# Reading an interface: a minibinder for a Bacteroidales CpXC domain-containing protein

Target sequence: MQTCTSCGVQHGVAFQPSVNVTRTPSLREKIASGEYFIWECPRCGAKNLIRQPFLMHDEKERLMILLTDARVKSEGLPEGYTGRIVRSAGDLVEKLKIFDSGLDDIVMELCKYVTLGELKLDVPLRFVSAGGADSEMTFTYPKGSDMEMIAVGFNVYEDCAGIVRRNPEMRRAAEGLVCIDREWLAQFVA

Starting minibinder, 65 residues: QSIRRYTAKLPNGLEVDVTEILYRNGSGTPPRARIIHFKRSQIKKAPKEAREPFFITLQEIYRIN

In silico complex, binder last:
């Protein structure tokens, strides 16, 4: 059961709470685009995000991403798997963009921290892409009803990767099923 | 540190405001950052890869207590 945020009416919404995206590649595309998490209210037509727990199992990449508000113990993670907890569909979609770009999400959280600090911003950055002719990394965030994008040199990622490499306790804290976000990063930064 | 502001034209013809931040021009190679501003009316013509995370983030901000 899902509640429409526009009209407040509850609806039964069909939703598979667990997907093995290796076995169902078409669903991986929908999950990665965010479409999988969108439902349209049959009463008022408003588009809504799914607010149910969800497990994405990428068997090929040995990756499990668990979307939940609950506190979850790491002991359910198979050996050899990377495990992540995300708190929103947007965080899940971003995690996939990071991994699909061949990048490390621990390093990316540090990139966000450094970028916000240097620009003196306090906004919810979302990773968009890396590469292109100028070797840049881009983020997006809302500014009221407007959108802003930040482009920085990819050297920021490389510098942050070096920091993470020289501080192996960060990797140890990411073992098991873990939520890699701003709060998680705070234990290592001032 | 210097800041430059200008209007840029995207390949699809859209004109956007850009704020470019240059940290130093001295002996170091300073990082450069660009902030590209899309007004609400322009977002439909923004890069697709940026629109999706933006709309999801905006929905989460307005729909979460």
């Amino acid at each position: 059961m899902q509640t429409c945020t526009s009209c407040g009416v509850q609806h039964g919404v069909a939703f598979q709470p667990s997907v093995n995206v290796t076995r169902t590649p078409s669903l991986r595309e929908k999950i990665a685009s965010g479409e999988y998490f969108i439902w349209e209210c049959p009463r008022c037509g408003a588009k809504n995000l799914i607010r149910q727990p969800f497990l994405m199992h990428d068997e090929k990449e040995r990756l499990m991403i668990l979307l939940t508000d609950a506190r979850v113990k790491s002991e359910g993670l198979p050996e050899g798997y990377t495990g992540r907890i995300v708190r929103s569909a947007g965080d899940l979609v971003e995690k996939l963009k990071i991994f699909d770009s061949g990048l490390d999400d621990i390093v990316m959280e540090l990139c966000k921290y450094v970028t916000l600090g240097e620009l003196k911003l306090d906004v919810p950055l979302r990773f968009v892409s890396a590469g292109g002719a100028d070797s840049e990394m881009t983020f997006t965030y809302p500014k009221g009803s407007d959108m802003e994008m930040i482009a920085v040199g990819f050297n920021v990622y490389e510098d942050c990767a070096g920091i993470v490499r020289r501080n192996p306790e960060m990797r140890r804290a990411a073992e098991g099923l873990v939520c890699i976000d701003r709060e998680w990063l705070a234990q290592f930064v001032a | 540190q210097s800041i430059r502001r200008y209007t840029a034209k995207l390949p699809n013809g859209l004109e956007v405001d850009v704020t470019e931040i240059l940290y130093r021009n001295g002996s170091g190679t300073p990082p450069r950052a660009r902030i590209i501003h899309f007004k609400r009316s322009q977002i439909k013509k923004a890069p697709k890869e940026a629109r999706e995370p933006f709309f999801i983030t905006l929905q989460e901000i307005y729909r979460i207590n």

The site has two parts. The binder's third strand pairs with the target's backbone at M147, M149 and A151, while its second helix lies across target L49, V93, R126, V128 and P142. All structures and binding outcomes here come from computation, not observation. Each variant is built on, and compared with, the best design so far, called the incumbent.

## E to L at position 49, E to Q at position 60

Problem: In the second helix, E49 rests on target V128. Binder E60 touches target L49, hydrogen-bonds to S88 and the G90 backbone, and forms a salt bridge with R126. Say whether these changes hurt or help binding.

Solution: They hurt badly in the prediction and are dropped. The binder shifts, its L49 only grazes the target, and Q60 trades the old partners for target K47. Losing the polar network may contribute, but neither change is tested alone.

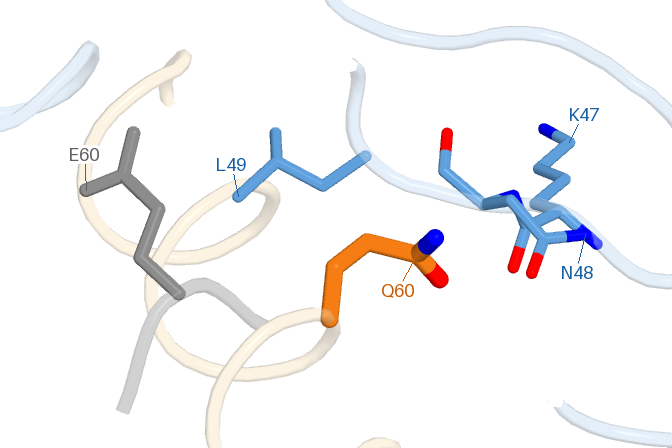
E to Q at position 60, with the old binder overlaid on the new pose: old side chain gray, new orange, and target K47, N48 and L49 blue. The close-ups each come from a single predicted structure, whose polar contacts are dashed; only those that persist from model to model count as bonds in the text.

## Y to R at position 23, E to F at position 60

Problem: Y23, in the second strand, touches target E118 and hydrogen-bonds to its backbone. Binder E60 holds its polar network. Will the target be bound less tightly after these changes?

Solution: No, about equally tightly, as modelled, and the incumbent stays. Neither new residue keeps a steady contact, so the contacts do not explain the tie. E60 is apparently not indispensable.

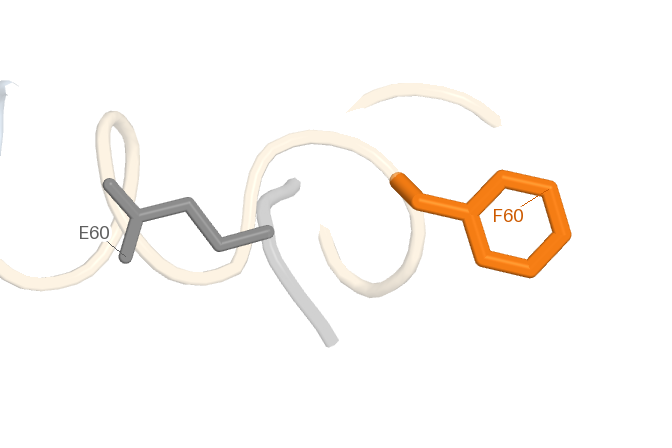
E to F at position 60, with the old binder overlaid on the new pose and no target residue near enough to draw.

## E to I at position 52

Problem: E52, in the second helix, lies against target S33. Were the binder to carry isoleucine here, how would it fare?

Solution: Likely better than the incumbent, which it replaces. I52 meets target G34 and E35, and binder I56 gains contact with target G34 and A89. Removing a negative charge near E35 plausibly lets the helix settle closer.

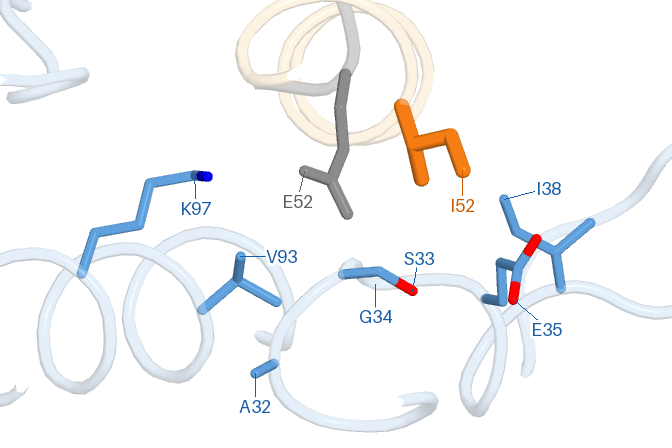
E to I at position 52, near target S33, G34 and E35.

## F to V at position 38, K to R at position 39, N to F at position 65

Problem: F38, ending the third strand, pairs with the backbone of target M147 and leans on M147 and M149. In the binder's loops, K39 brushes target D146 and N65 has no steady partner. What would you expect from these changes?

Solution: Expect much weaker binding, so the incumbent stays. V38 keeps the backbone pairing but loses the packing, while R39 and F65 only skim the target. The missing ring is a likely cause, though this variant does not isolate it.

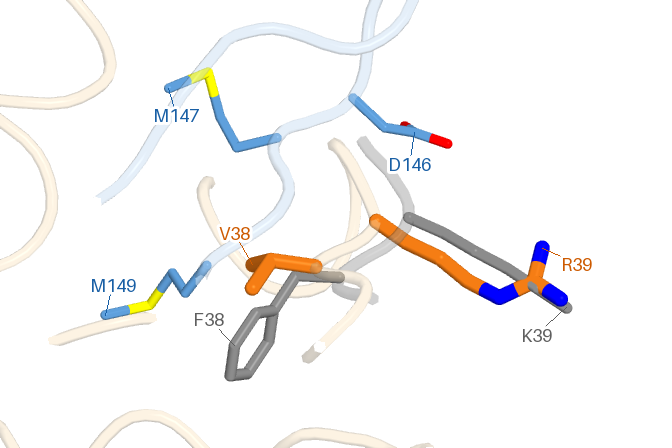
F to V at position 38 and K to R at position 39, beside target D146, M147 and M149.

## R to K at position 40, Q to K at position 59

Problem: R40, in the first helix, touches target S145, and Q59, in the second, touches target L49. Their backbones hydrogen-bond to target D146 and R51, respectively. Do these changes make a weaker binder?

Solution: Not weaker, just about equivalent in the prediction, and neither is kept. Both lysines preserve these contacts, probably because backbone bonds and a long side chain suffice.

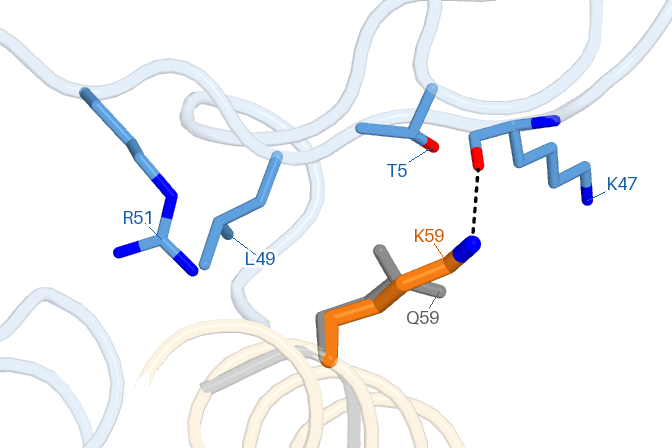
Q to K at position 59, near target T5, K47, L49 and R51.

## N to S at position 65

Problem: N65, the binder's last residue, has no lasting target contact. Say whether serine hurts or helps.

Solution: Neither, by the prediction, so N65 stays. Some packing rearranges elsewhere, but S65 also finds no partner, which suggests the terminus contributes little.

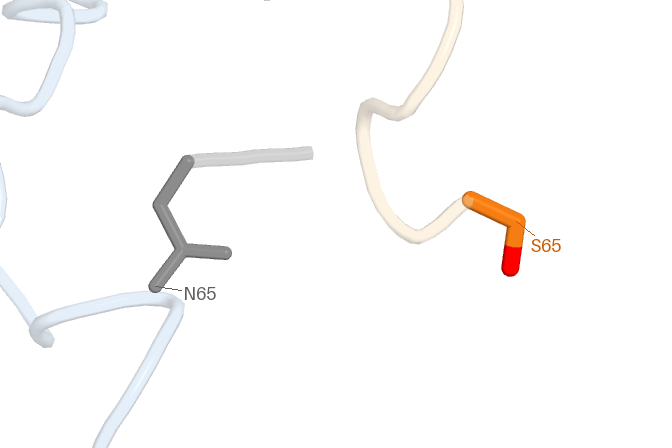
N to S at position 65, with the old binder overlaid on the new pose and no target residue within drawing range.

## Q to R at position 59

Problem: Binder Q59 lies against target L49 and bonds through its backbone to R51. Will the target be bound less tightly with arginine here?

Solution: No, predicted binding is about level, and the incumbent stands. R59 keeps both contacts, and its added charge seems to bring little.

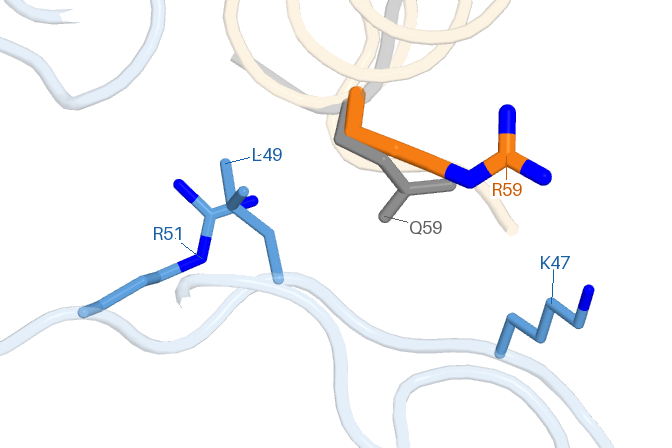
Q to R at position 59, beside target K47, L49 and R51.

## N to K at position 25, I to W at position 35

Problem: N25, in the second strand, grazes target E118, while I35, in the third, rests on target E148. How would a binder carrying both changes fare?

Solution: Likely worse than the incumbent, which stays. K25 still only grazes E118, yet W35 reaches target L119, L121, Y141 and I150 and hydrogen-bonds to Y141. These gains do not explain the loss. The bulky ring or the new charge may carry a hidden cost.

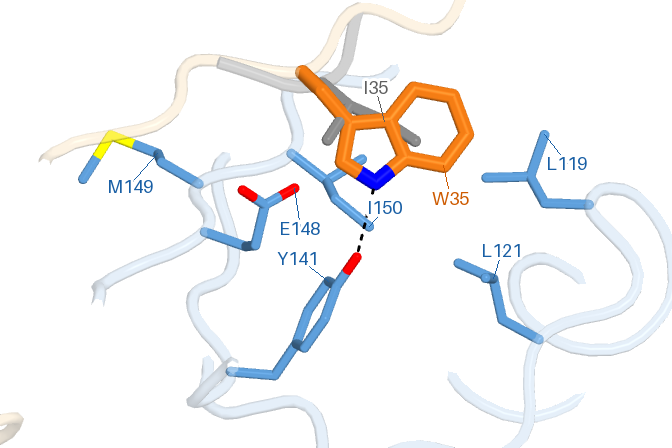
I to W at position 35, among target L119, L121, Y141 and I150.

## I to F at position 36, A to L at position 50

Problem: I36, in the third strand, pairs with the backbone of target M149. A50, in the second helix, touches target V128 and M147. What would you expect from enlarging both?

Solution: Expect stronger binding, probably, and both changes carry forward. F36 keeps the pairing and adds side-chain contact with M149, while L50 lies against V128 and M149. Together they may bury this hydrophobic patch more fully, though their shares cannot be separated.

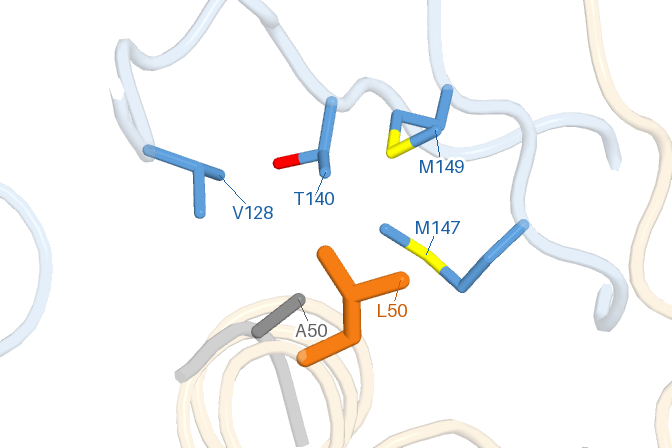
A to L at position 50, near target V128, T140, M147 and M149.

## F to S at position 38

Problem: Binder F38 now meets target M147 through both backbone pairing and packing. Might you tell me whether serine makes this a weaker binder?

Solution: Yes, a far weaker one in the prediction, so F38 stays. The backbone bond survives, but the packing goes, and binder L50 loses target V128 and M149. As with valine, a smaller side chain seems unable to support the hydrophobic cluster, and here the change stands alone.

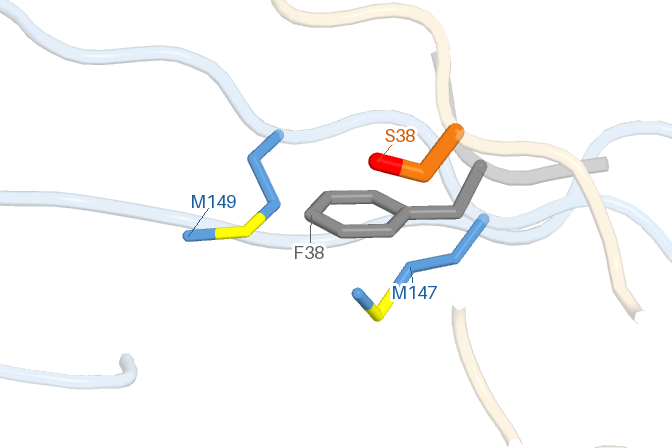
F to S at position 38, beside target M147 and M149.

## P to V at position 31, A to I at position 33, R to G at position 63

Problem: In the third strand, P31 has no steady partner and A33 touches target L119. R63, in the binder's tail, sits near the similarly positive target R51. Say whether these changes hurt or help.

Solution: They help, as computed, and this variant becomes the incumbent. V31 meets target V156, I33 spans L119 and V152, and G63 just brushes T5. Binder N25 and T29 also gain hydrogen bonds to target D159. Added hydrophobic contact and relief of charge repulsion could both contribute.

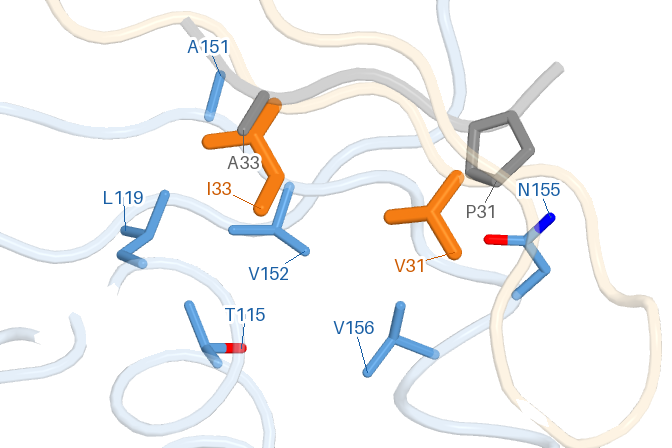
A to I at position 33 and P to V at position 31, near target L119, V152 and V156.

## N to Q at position 65

Problem: The binder's terminal N65 still lacks a steady partner. Will the target be bound less tightly with a longer amide here?

Solution: No, about as tightly in the model, and the change is not kept. Q65 makes only glancing contact with target K47, probably too little to matter.

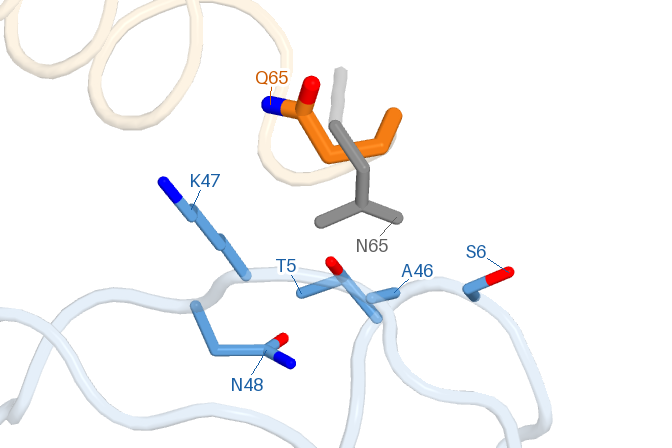
N to Q at position 65, near target T5, K47 and N48.

## Q to K at position 59

Problem: Binder Q59 now hydrogen-bonds to target T5, besides contacting L49 and R51. Were the binder to carry lysine here, how would it fare?

Solution: Likely on par with the incumbent, which remains. K59 retains those contacts and adds a hydrogen bond to the backbone of target K47. That bond may merely replace one to water.

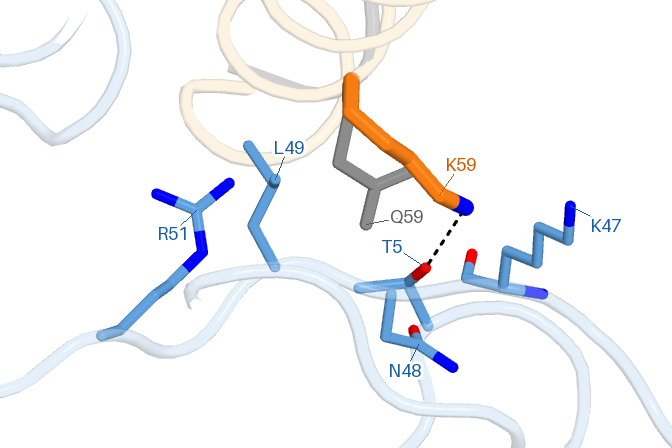
Q to K at position 59, among target T5, K47, L49 and R51.

## R to K at position 40, N to Y at position 65

Problem: Binder R40 touches target S145 and bonds through its backbone to D146, while binder N65 remains unengaged. What would you expect from this pair?

Solution: Expect roughly unchanged binding, with neither change kept. K40 reproduces the arginine's contacts and Y65 finds no steady partner, consistent with two tolerant positions.

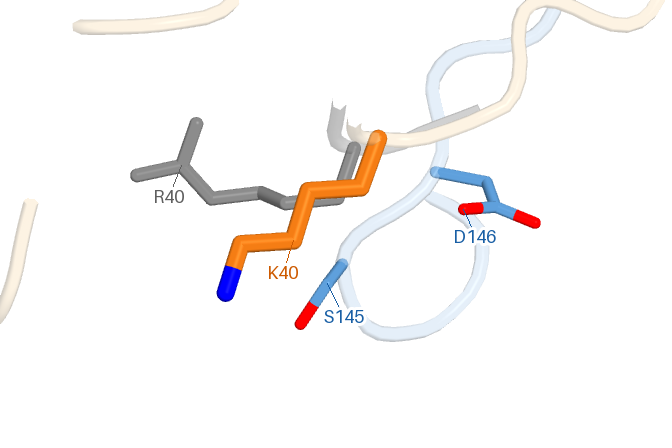
R to K at position 40, beside target S145 and D146.

## I to Y at position 35, E to Y at position 60

Problem: Binder I35 now nestles against target L119, E148 and I150. Binder E60 touches target L49 and holds its network with S88, G90 and R126. Do two tyrosines make a weaker binder?

Solution: Yes, a weaker one by prediction, and the incumbent stays. Y35 retains only I150. Y60 touches target L49 and S88 and bonds to the A89 backbone, but loses the salt bridge. Since another variant tolerates losing E60, and both variants with a ring at position 35 fall behind, suspicion leans toward position 35, without proof.

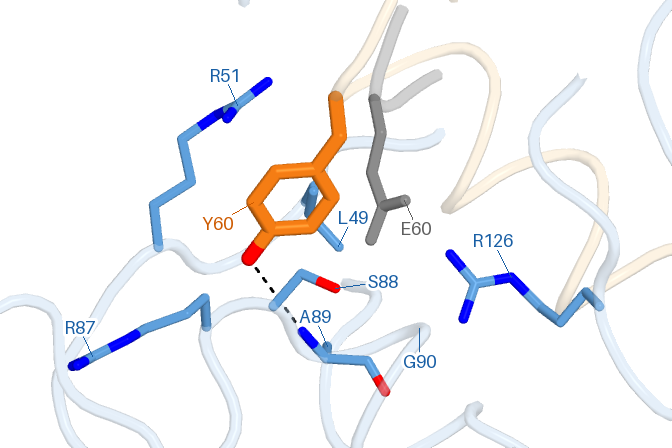
E to Y at position 60, near target L49, S88, A89 and R126.

## The best design and what the target wants

The best design is predicted to bind far better than the start. It carries P to V at position 31, A to I at position 33, I to F at position 36, A to L at position 50, E to I at position 52 and R to G at position 63.

Its sequence: QSIRRYTAKLPNGLEVDVTEILYRNGSGTPVRIRIFHFKRSQIKKAPKELRIPFFITLQEIYGIN

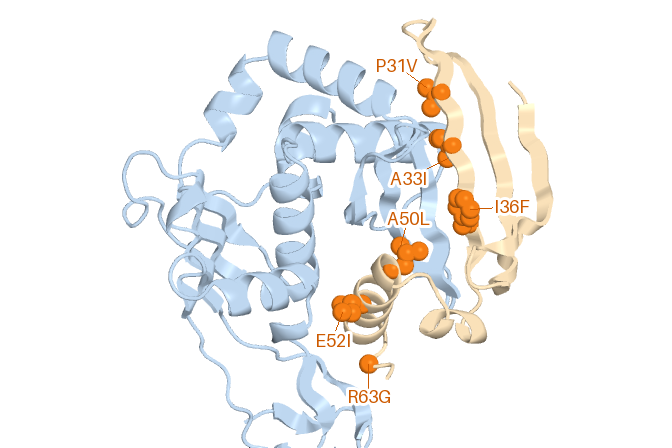
The final complex, with the target pale blue, the binder pale orange and side chains that differ from the start as orange spheres.

The predictions favor a binder strand, positions 32 to 38, that pairs with the target's backbone from M147 to G153, with binder R32 and R34 forming salt bridges to target D134 and E136. Around it they favor hydrophobic side chains: branched ones at 31 and 33 facing target L119, V152 and V156, and phenylalanine at 36 with leucine at 50 over target M149. These preferences, like the removal of positive charge at 63, rest on grouped changes. The clearest single-position evidence supports phenylalanine at 38 and isoleucine over glutamate at 52.

The predictions argue against small residues at 38 and, less certainly, large aromatics at 35. Glutamate at 60 is a reasonable partner for target R126, though not a strict requirement. Positions 40, 59 and 65 accept lysine, a basic residue and varied side chains, respectively, with little predicted gain or loss.